Editing an antibody Fv against the protein Q10081

The target is the protein with UniProt accession Q10081, whose residues carry no prefix: MSNLEFVYKYFNSLDVKELYDIYLLRTNVFVVEQKCAYPEVDEIDLKCGHLMLRNANGKLVAYARLIPEQQQTVRIGRVVVDPDERKNGYGRKLMLQALETSKQEFSSSKTFVLSSQEYAQPLYRSVGFKKCSDAYLEDGIPHVEMRLEL

The starting Fv, with heavy (H:) and light (L:) chains each numbered sequentially: VH: QVQLVQSGAEVKKPGSSVKVSCKASGYTFTDYYMHWVRQAPGQGLEWIGAIDPSDSYTDYNQKFKGRATITADKSTSTAYMELSSLRSEDTAVYYCAREWEDTWMVPFDYWGQGTLVTVSS VL: QIQLTQSPSSLSASVGDRVTITCSASQSISYMYWYQQKPGKAPKAWIYGASSLESGVPSRFSGSGSGTDYTLTISSLQPEDFATYYCQQYSSYPLTFGGGTKVEIK

In silico complex, binder last:
């Protein structure tokens, strides 16, 4: 079985290879696979934490960003698993680690939020998130807000 | 060896109700969403709704909300779908189908064998 | 709700032919799923995430597309590929399926 490693860094601590790997994974899924024609790279990346999951070969297999918000809230965004690495449970492992890392890095946090398409709702429910809004459009695609309270 | 075994065929009169069961085995029942999908004779597939067996959270196709009730019994690893106020157009094969909650993008990976419900006057 | 339109509704082709099935969504979606159904049987998961083959699916099958337009292709049709194929979206509730494409071998 492959050895898995989580790496968490704020933007300024990322090296250029880590940044390359993050943007390659995000653009391959959100832009190329999903064809979402909107700015994938944004200024939020400069002021958030970046959570990476790597396999034993050093491949970035899953990623999420952790965004501190007002009112003791952390937003988890850009949740992605490499297409060739799906069906290995990495989405759930990533989300569990995202919650754990957020508690450690943002010790005052009490609320976690994310924006989800319906297909991802079961994953987020499995780690304690619950739908808390009606559907809304994000870049033309239906999403729902989901929330977890400590 | 995942198996979804459904209850047998039923013949019902208009205005009555039917409750179809789906017994799961070979996996942890509460780790997976269970969906219900029907197929009228010679027709395509139509989603009825889904349940999260861990806490009985449900989502329904609005077309069936008010007539369909989806439940799950964790102690027997069995999901149920009850459809009330039956009409002739409810004649269909009713399937349960499992969704892997931890596999981000997988479709319904296992299906029950189907339960024919015939509504005739 | 998101409507899926499959084309053609049926087709006949010879063993060895290339077969293409299309599925158009009424609005943009992130992923398309495909199922194979043989007469008297439950559907089987066939393609997920638009292009990933389910375990045991022969490599002659492929999926492609994005946005509103998706395809399933069989590069060299075989007798065991006789079935009806359905597309399905999971971007928004209610989950919806295409009307199906029945593939018959000449």
């Amino acid at each position: 079985m492959s050895n898995l490693e989580f790496v968490y860094k704020y933007f300024n601590s990322l090296d250029v290879k880590e940044l390359y790997d993050i943007y390659l994974l995000r653009t391959n899924v959100f832009v190329v696979e999903q064809k979402c024609a909107y700015p994938e790279v944004d200024e939020i990346d400069l002021k958030c934490g970046h959570l990476m999951l790597r396999n034993a070969n050093g491949k970035l297999v899953a990623y999420a960003r952790l965004i501190p918000e007002q009112q003791q809230t952390v937003r988890i965004g850009r949740v992605v698993v490499d297409p060739d690495e799906r069906k290995n449970g990495y989405g759930r492992k990533l989300m569990l680690q995202a919650l754990e890392t957020s508690k450690q890095e943002f010790s005052s946090s009490k609320t976690f939020v994310l924006s989800s398409q319906e297909y991802a709702q079961p994953l987020y429910r499995s780690v304690g998130f619950k739908k808390c809004s009606d559907a809304y459009l994000e870049d033309g695609i239906p999403h729902v807000e989901m929330r977890l309270e400590l | 060896q995942v198996q979804l075994v459904q209850s047998g065929a039923e013949v019902k009169k208009p205005g009555s109700s039917v409750k179809v069961s789906c017994k799961a085995s070979g996996y942890t029942f509460t780790d997976y969403y269970m969906h219900w999908v029907r197929q009228a004779p010679g027709q395509g597939l139509e989603w009825i709704g889904a349940i999260d067996p861990s806490d009985s959270y449900t989502d329904y196709n609005q077309k069936f909300k008010g007539r369909a009730t989806i439940t799950a019994d964790k102690s027997t690893s069995t999901a149920y779908m009850e459809l009330s106020s039956l009409r002739s157009e409810d004649t269909a094969v009713y399937y349960c189908a499992r969704e892997w909650e931890d596999t981000w993008m997988v479709p319904f990976d296992y299906w029950g064998q189907g339960t024919l419900v015939t509504v005739s006057s | 709700q998101i409507q899926l339109t499959q084309s053609p509704s049926s087709l006949s082709a010879s063993v060895g032919d290339r077969v293409t099935i299309t599925c158009s969504a009424s609005q943009s979606i992130s992923y398309m799923y495909w199922y194979q159904q043989k007469p008297g049987k439950a559907p089987k998961a066939w393609i997920y995430g638009a292009s990933s083959l389910e375990s045991g699916v022969p490599s002659r099958f492929s999926g492609s597309g994005s946005g509103t337009d998706y395809t399933l292709t069989i590069s060299s049709l075989q007798p065991e590929d006789f079935a009806t194929y359905y597309c399905q979206q999971y971007s928004s509730y209610p989950l919806t399926f295409g009307g199906g494409t029945k593939v018959e071998i000449k």

All structures and binding outcomes here are computed predictions, and none comes from an experiment.

Q: Can you tell me how binding shifts, if at all, with H:D102E and H:W104Y?

A: Predicted binding shifts sharply downward, so the starting sequence remains the working design. In CDR-H3, H:W104 lies against a hydrophobic patch formed by V79, Y119, A120, L123 and Y124. The smaller tyrosine reaches only V81 and Y119, while H:102 moves from R92 to G89. Uncovering the patch is a likely cost, though the edits are not tested separately.

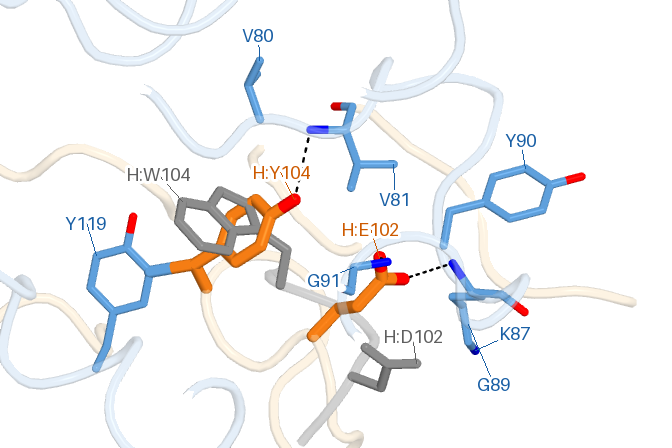
H:W104Y and H:D102E near V81, G89 and Y119, with the old binder laid onto the new pose, old side chains gray, new ones orange and target residues blue. Throughout, dashed lines are the polar contacts of just the one model drawn; the text follows the consensus of the predictions, so the two can differ.

Q: How would you characterise the impact of H:W104Y and L:G49D on the bound state?

A: The modelled bound state is destabilised, and both edits are dropped. The new CDR-L2 aspartate forms a salt bridge with R86 but sits near the like-charged E33, which glycine only grazes. L:Y31 loses its hydrogen bond to E33, and H:Y104 again leaves much of the hydrophobic patch.

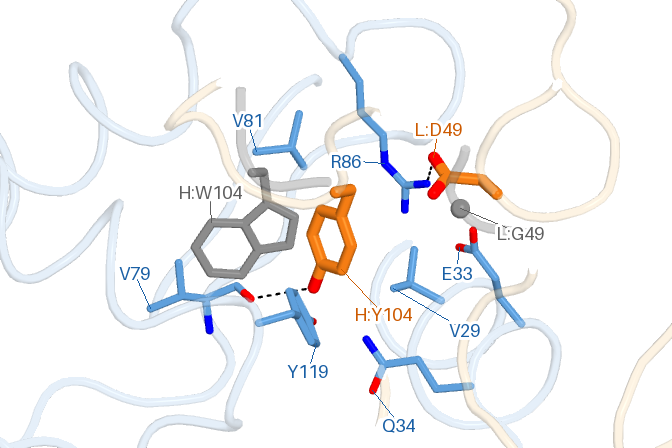
H:W104Y and L:G49D with E33, V81, R86 and Y119.

Q: How would binding shift if the binder took on H:A50E, H:S54Y and H:W104Y?

A: It is predicted to weaken, so none is kept. The CDR-H2 edits, at positions previously without steady contacts, merely brush R125 and K130. H:D52 and H:D55 lose their salt bridges to R125, although H:E99 gains one and H:D52 turns to K130. H:Y104 meets V81 and R86 without replacing the tryptophan's contacts.

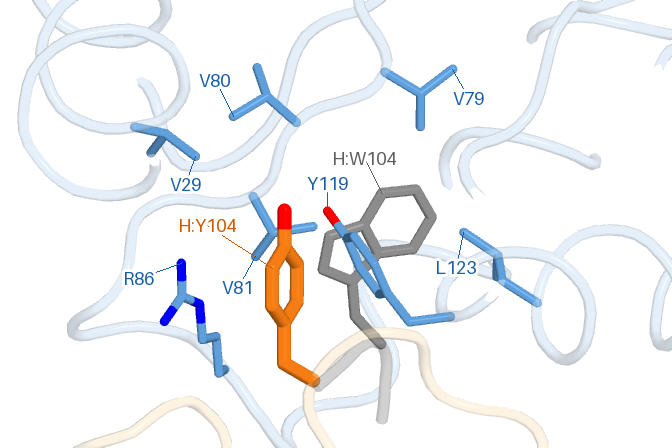
H:W104Y among V79, V81, R86 and L123.

Q: What do H:T103L and H:W104Y do to the strength of the complex?

A: They strengthen it slightly in the prediction, and both enter the working design. Whereas H:T103 rests against K87, leucine reaches V79, V81 and L123. H:Y104 hydrogen-bonds to the V79 backbone and lies against V80, V81, R86 and Y119. Since the earlier steps with this tyrosine all lose ground, leucine plausibly compensates by covering nonpolar surface that tryptophan vacates.

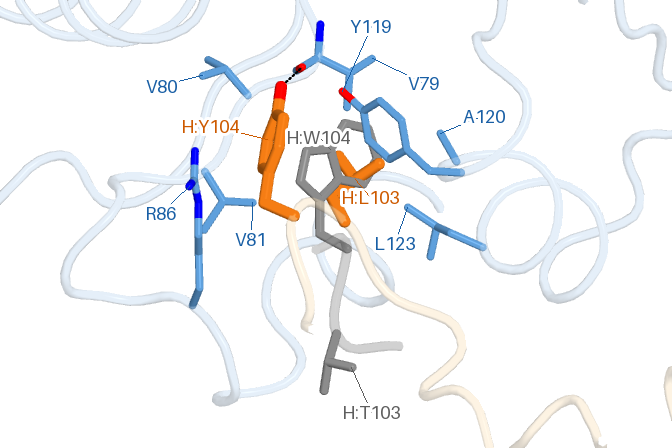
H:T103L and H:W104Y with V79, V81, Y119 and L123.

Q: Can you tell me how binding shifts, if at all, with H:A50E, H:D102E and L:S91T?

A: Computed binding shifts upward, and all three are carried forward. H:E50 gains a salt bridge to R125, while H:D52 and H:D55 lose theirs and H:D52 pairs with K130. H:E102 keeps a hydrogen bond to the G89 backbone, gives up the one to G91 and touches K87. In CDR-L3, L:T91 settles against P142, which serine only skims. No single edit can claim the gain.

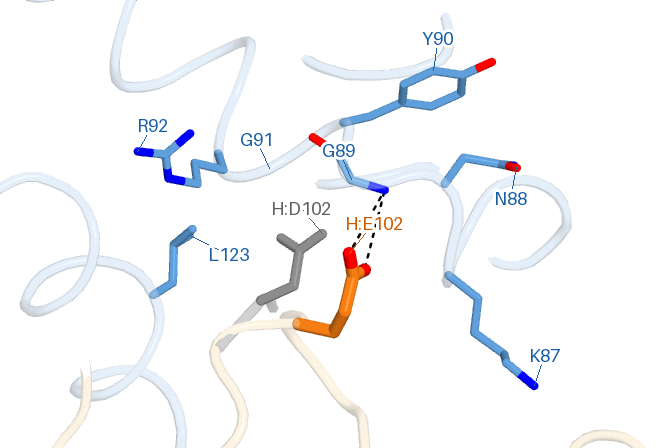
H:D102E beside K87, N88, G89 and G91.

Q: How would you characterise the impact of H:Y104W and L:T91S on the bound state?

A: The predicted bound state is greatly destabilised, so neither reversion stays. Tryptophan loses the tyrosine's Y119 contact and its backbone hydrogen bond, by now made to V81. Nor does it regain its original patch, perhaps because H:L103 is there. Serine also loosens the contact with P142, so the cost may be shared.

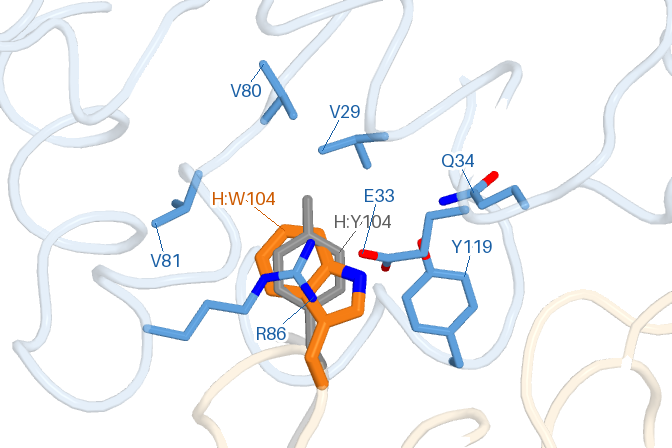
H:Y104W near V80, V81, R86 and Y119.

Q: How would binding shift if the binder took on H:Y33W, H:E101Y, H:L103F and H:M105D?

A: It is expected to stay about the same, and the working design stands. In CDR-H1, H:W33 adds P122 to its R125 contact. H:Y101 extends beyond S126 to R92, P122 and L123, and H:F103 adds V79 and Y124. H:D105 keeps the methionine's contact with K87 but loses R86. The contacts leave unclear why broader coverage brings no gain.

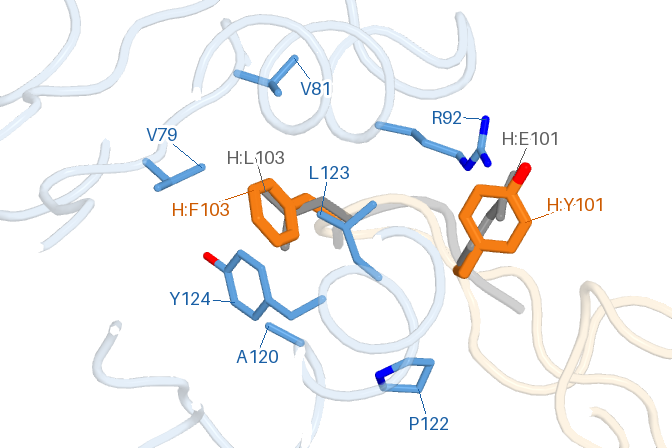
H:L103F and H:E101Y with V79, R92, P122 and Y124.

Q: What do H:D31S, H:Y33W, H:E101Y and L:S30T do to the strength of the complex?

A: Nothing notable is predicted, and they are set aside. The aromatic rings again reach P122, while H:S31 loses a faint contact with S126. In CDR-L1, L:T30 touches Q34 but gives up the serine's Q117 hydrogen bond and Y119 contact. These gains and losses may cancel.

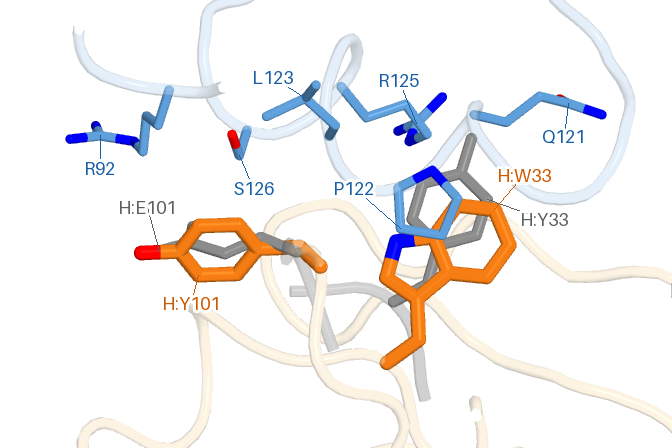
H:E101Y and H:Y33W around R92, P122, L123 and R125.

Q: Can you tell me how binding shifts, if at all, with H:D52W?

A: Predicted binding hardly shifts, so aspartate stays. Tryptophan exchanges the K130 salt bridge for contact with R125 and S126. R125 also changes partners, leaving H:E99 to pair with H:D55 and hydrogen-bond to H:Y33. This edge of the site seems to accept several arrangements about equally.

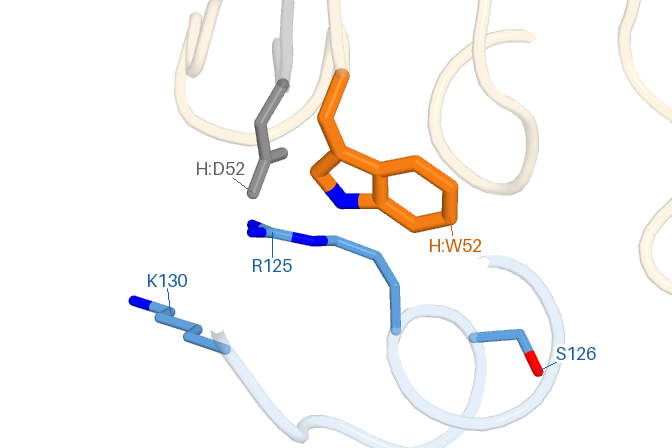
H:D52W beside R125, S126 and K130.

Q: How would you characterise the impact of H:Y33W, H:L103F and L:S28Y on the bound state?

A: The modelled bound state is essentially unaltered, and nothing is adopted. H:W33 meets R125 just as tyrosine does, and H:F103 adds V79 and Y124. Where L:S28 has no lasting contact, tyrosine touches I141 and hydrogen-bonds to the Q34 backbone. Losses elsewhere, including the hydrogen bond from H:S54 to K130, may offset this.

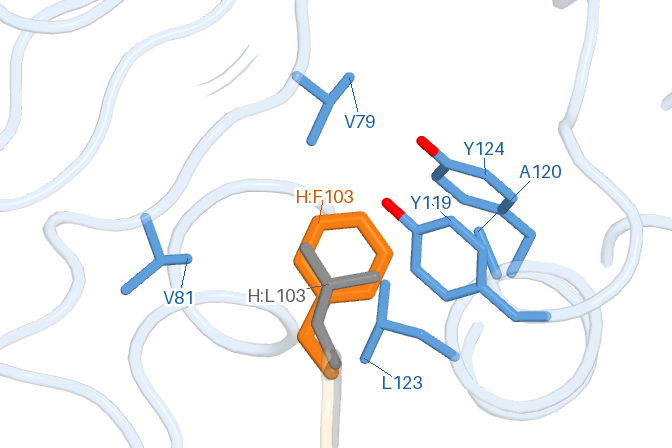
H:L103F among V79, A120, L123 and Y124.

Q: How would binding shift if the binder took on H:W100G, H:E101Y, H:M105D and H:V106T?

A: It is predicted to strengthen greatly, and all four CDR-H3 edits join the working design. H:Y101 spans R92, P122 and S126, where glutamate meets only S126. H:D105 gives up the methionine's R86 contact but forms a salt bridge with the positive K87.

H:100 only grazes P122 before and after, and H:106 makes no lasting contact. Yet H:E101Y and H:M105D also appear in the neutral seventh step, without that salt bridge. Glycine or threonine may therefore help the loop settle, although no variant isolates either.

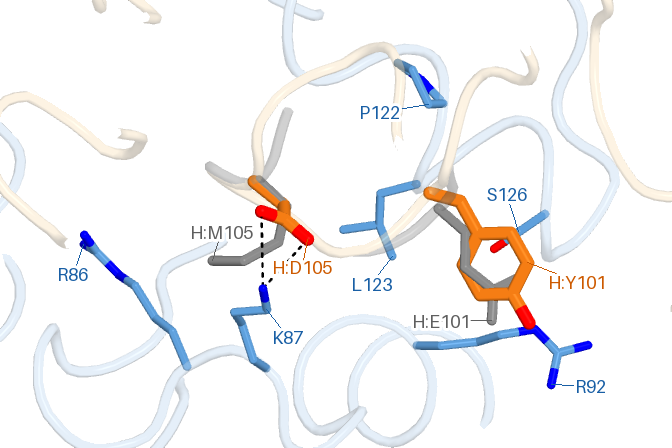
H:E101Y and H:M105D with K87, R92, P122 and S126.

Q: What do H:D105E and L:T91R do to the strength of the complex?

A: They weaken it slightly in the prediction and are dropped. The longer H:E105 keeps the K87 salt bridge and adds a hydrogen bond to that residue's backbone. L:R91 retains P142 and bonds to the G140 backbone. However, H:E102 loses its backbone hydrogen bonds to K87 and N88, suggesting that the two glutamates compete for this loop.

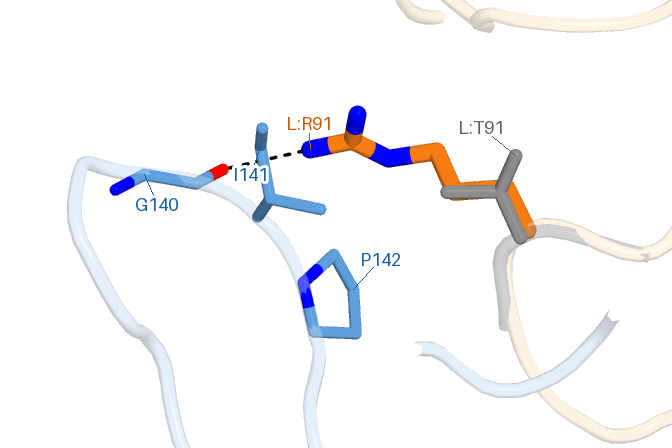
L:T91R beside G140, I141 and P142.

Q: Can you tell me how binding shifts, if at all, with H:D31S, H:D59E and L:S52E?

A: Computed binding shifts far downward, and the working design is unchanged. H:E59 turns a faint K131 contact into a salt bridge, L:E52 newly brushes P83, and H:31 stays clear of the target. Elsewhere, H:E99 loses its P122 contact and its R125 salt bridge, which passes to H:D52, and H:E102 loses its bond to the K87 backbone. The edited residues' own contacts do not explain so large a drop.

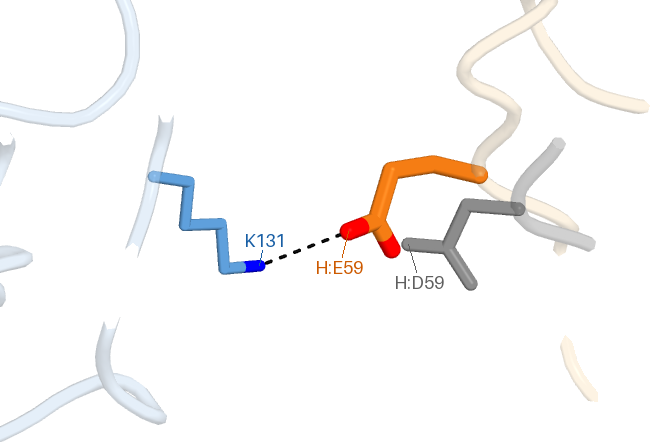
H:D59E next to K131.

Q: How would you characterise the impact of L:S30T on the bound state?

A: The predicted bound state is much the same, so serine stays. Threonine also carries a hydroxyl, and this time it preserves the Q117 hydrogen bond and Y119 contact while adding Q34. Its extra methyl group appears tolerated but of little value.

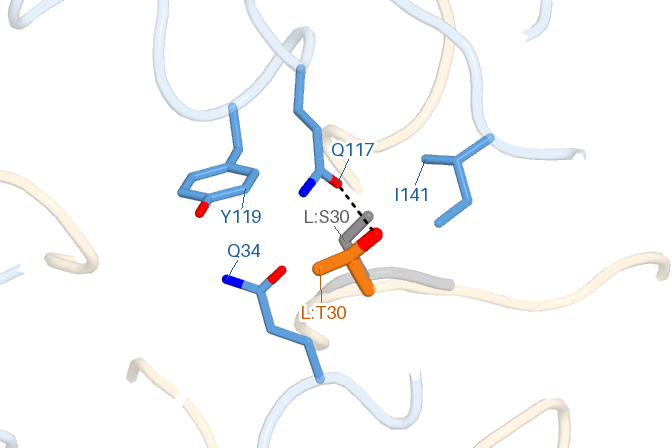
L:S30T with Q34, Q117 and Y119.

Q: How would binding shift if the binder took on H:Y33W and L:S28Y?

A: It is not expected to shift appreciably, and neither edit is kept. H:W33 simply maintains the R125 contact. Unlike serine, L:Y28 reaches I141 and Q34, again bonding to the Q34 backbone, but L:T91 comes away from P142. The light chain may just be trading one foothold for another.

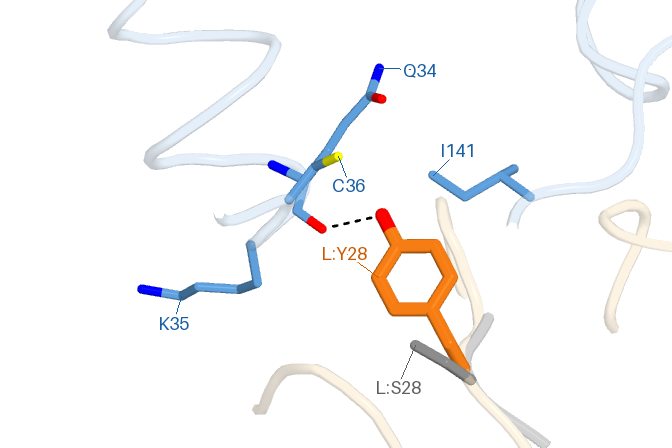
L:S28Y near Q34, K35 and I141.

Q: What does H:L103F do to the strength of the complex?

A: It strengthens the modelled complex slightly and enters the working design. Phenylalanine keeps the leucine's contacts with A120 and L123 and adds V79, V81 and G91, probably filling the hydrophobic patch more fully. Hydrogen bonds from H:E102 to N88 and from L:Y93 to R125 are lost. So small a benefit could be masked by companion edits in the seventh and tenth steps, or could depend on the remodelled loop.

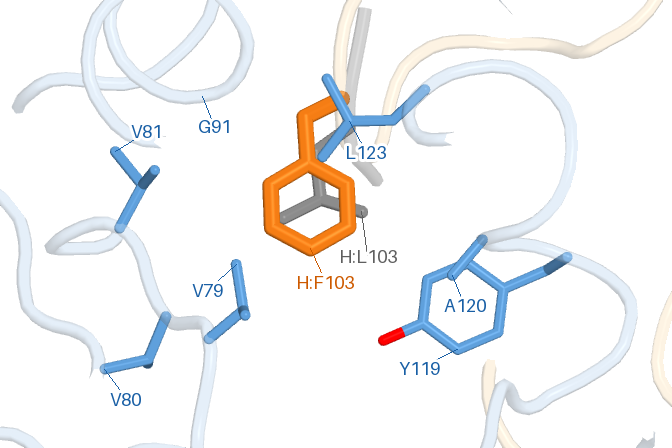
H:L103F among V79, V81, G91, A120 and L123.

This working design is the best overall, with a confidently modelled interface and far better predicted binding than the start. It carries H:A50E, H:W100G, H:E101Y, H:D102E, H:T103F, H:W104Y, H:M105D, H:V106T and L:S91T.

Its sequence: VH: QVQLVQSGAEVKKPGSSVKVSCKASGYTFTDYYMHWVRQAPGQGLEWIGEIDPSDSYTDYNQKFKGRATITADKSTSTAYMELSSLRSEDTAVYYCAREGYEFYDTPFDYWGQGTLVTVSS VL: QIQLTQSPSSLSASVGDRVTITCSASQSISYMYWYQQKPGKAPKAWIYGASSLESGVPSRFSGSGSGTDYTLTISSLQPEDFATYYCQQYTSYPLTFGGGTKVEIK

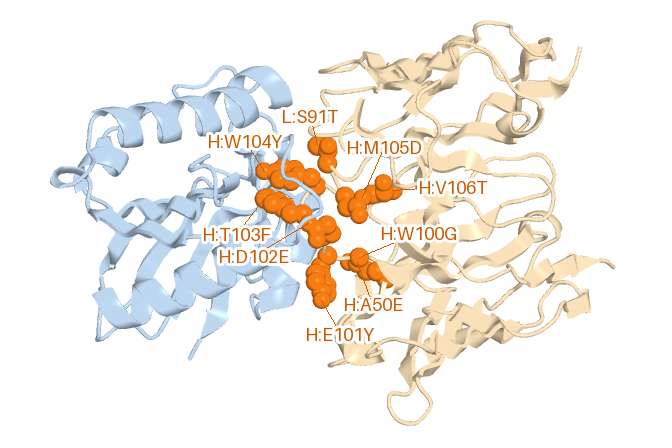
The whole final complex, with the target pale blue, the binder pale orange and side chains that differ from the start as orange spheres.

For this target, the predictions favor a CDR-H3 with a hydrophobic centre flanked by acids. H:103 suits a large nonpolar side chain, phenylalanine slightly more than leucine, against V79, V81, A120 and L123. Beside it, H:Y104 bonds to the target backbone and meets R86 and Y119. H:E102 and H:D105 hold the K87 loop, and H:Y101 covers R92, P122 and S126, in a loop that also carries H:G100 and H:T106.

Around this core, the favored design offers acids to basic residues, H:E99 to R125 and H:D52 and H:D55 to K130, along with L:E54 to K87. The unedited tyrosines L:Y31, L:Y90 and L:Y93 cover E33, Q34, E118 and Y119, and a small hydroxyl side chain at L:30 bonds to Q117.

The predictions argue against shrinking H:104 without a hydrophobic H:103, and more tentatively against restoring tryptophan afterwards or placing an acid near E33. Extra aromatic bulk at H:33, H:52 or L:28 shows no clear benefit, and a new salt bridge is best judged together with whatever its neighbours lose.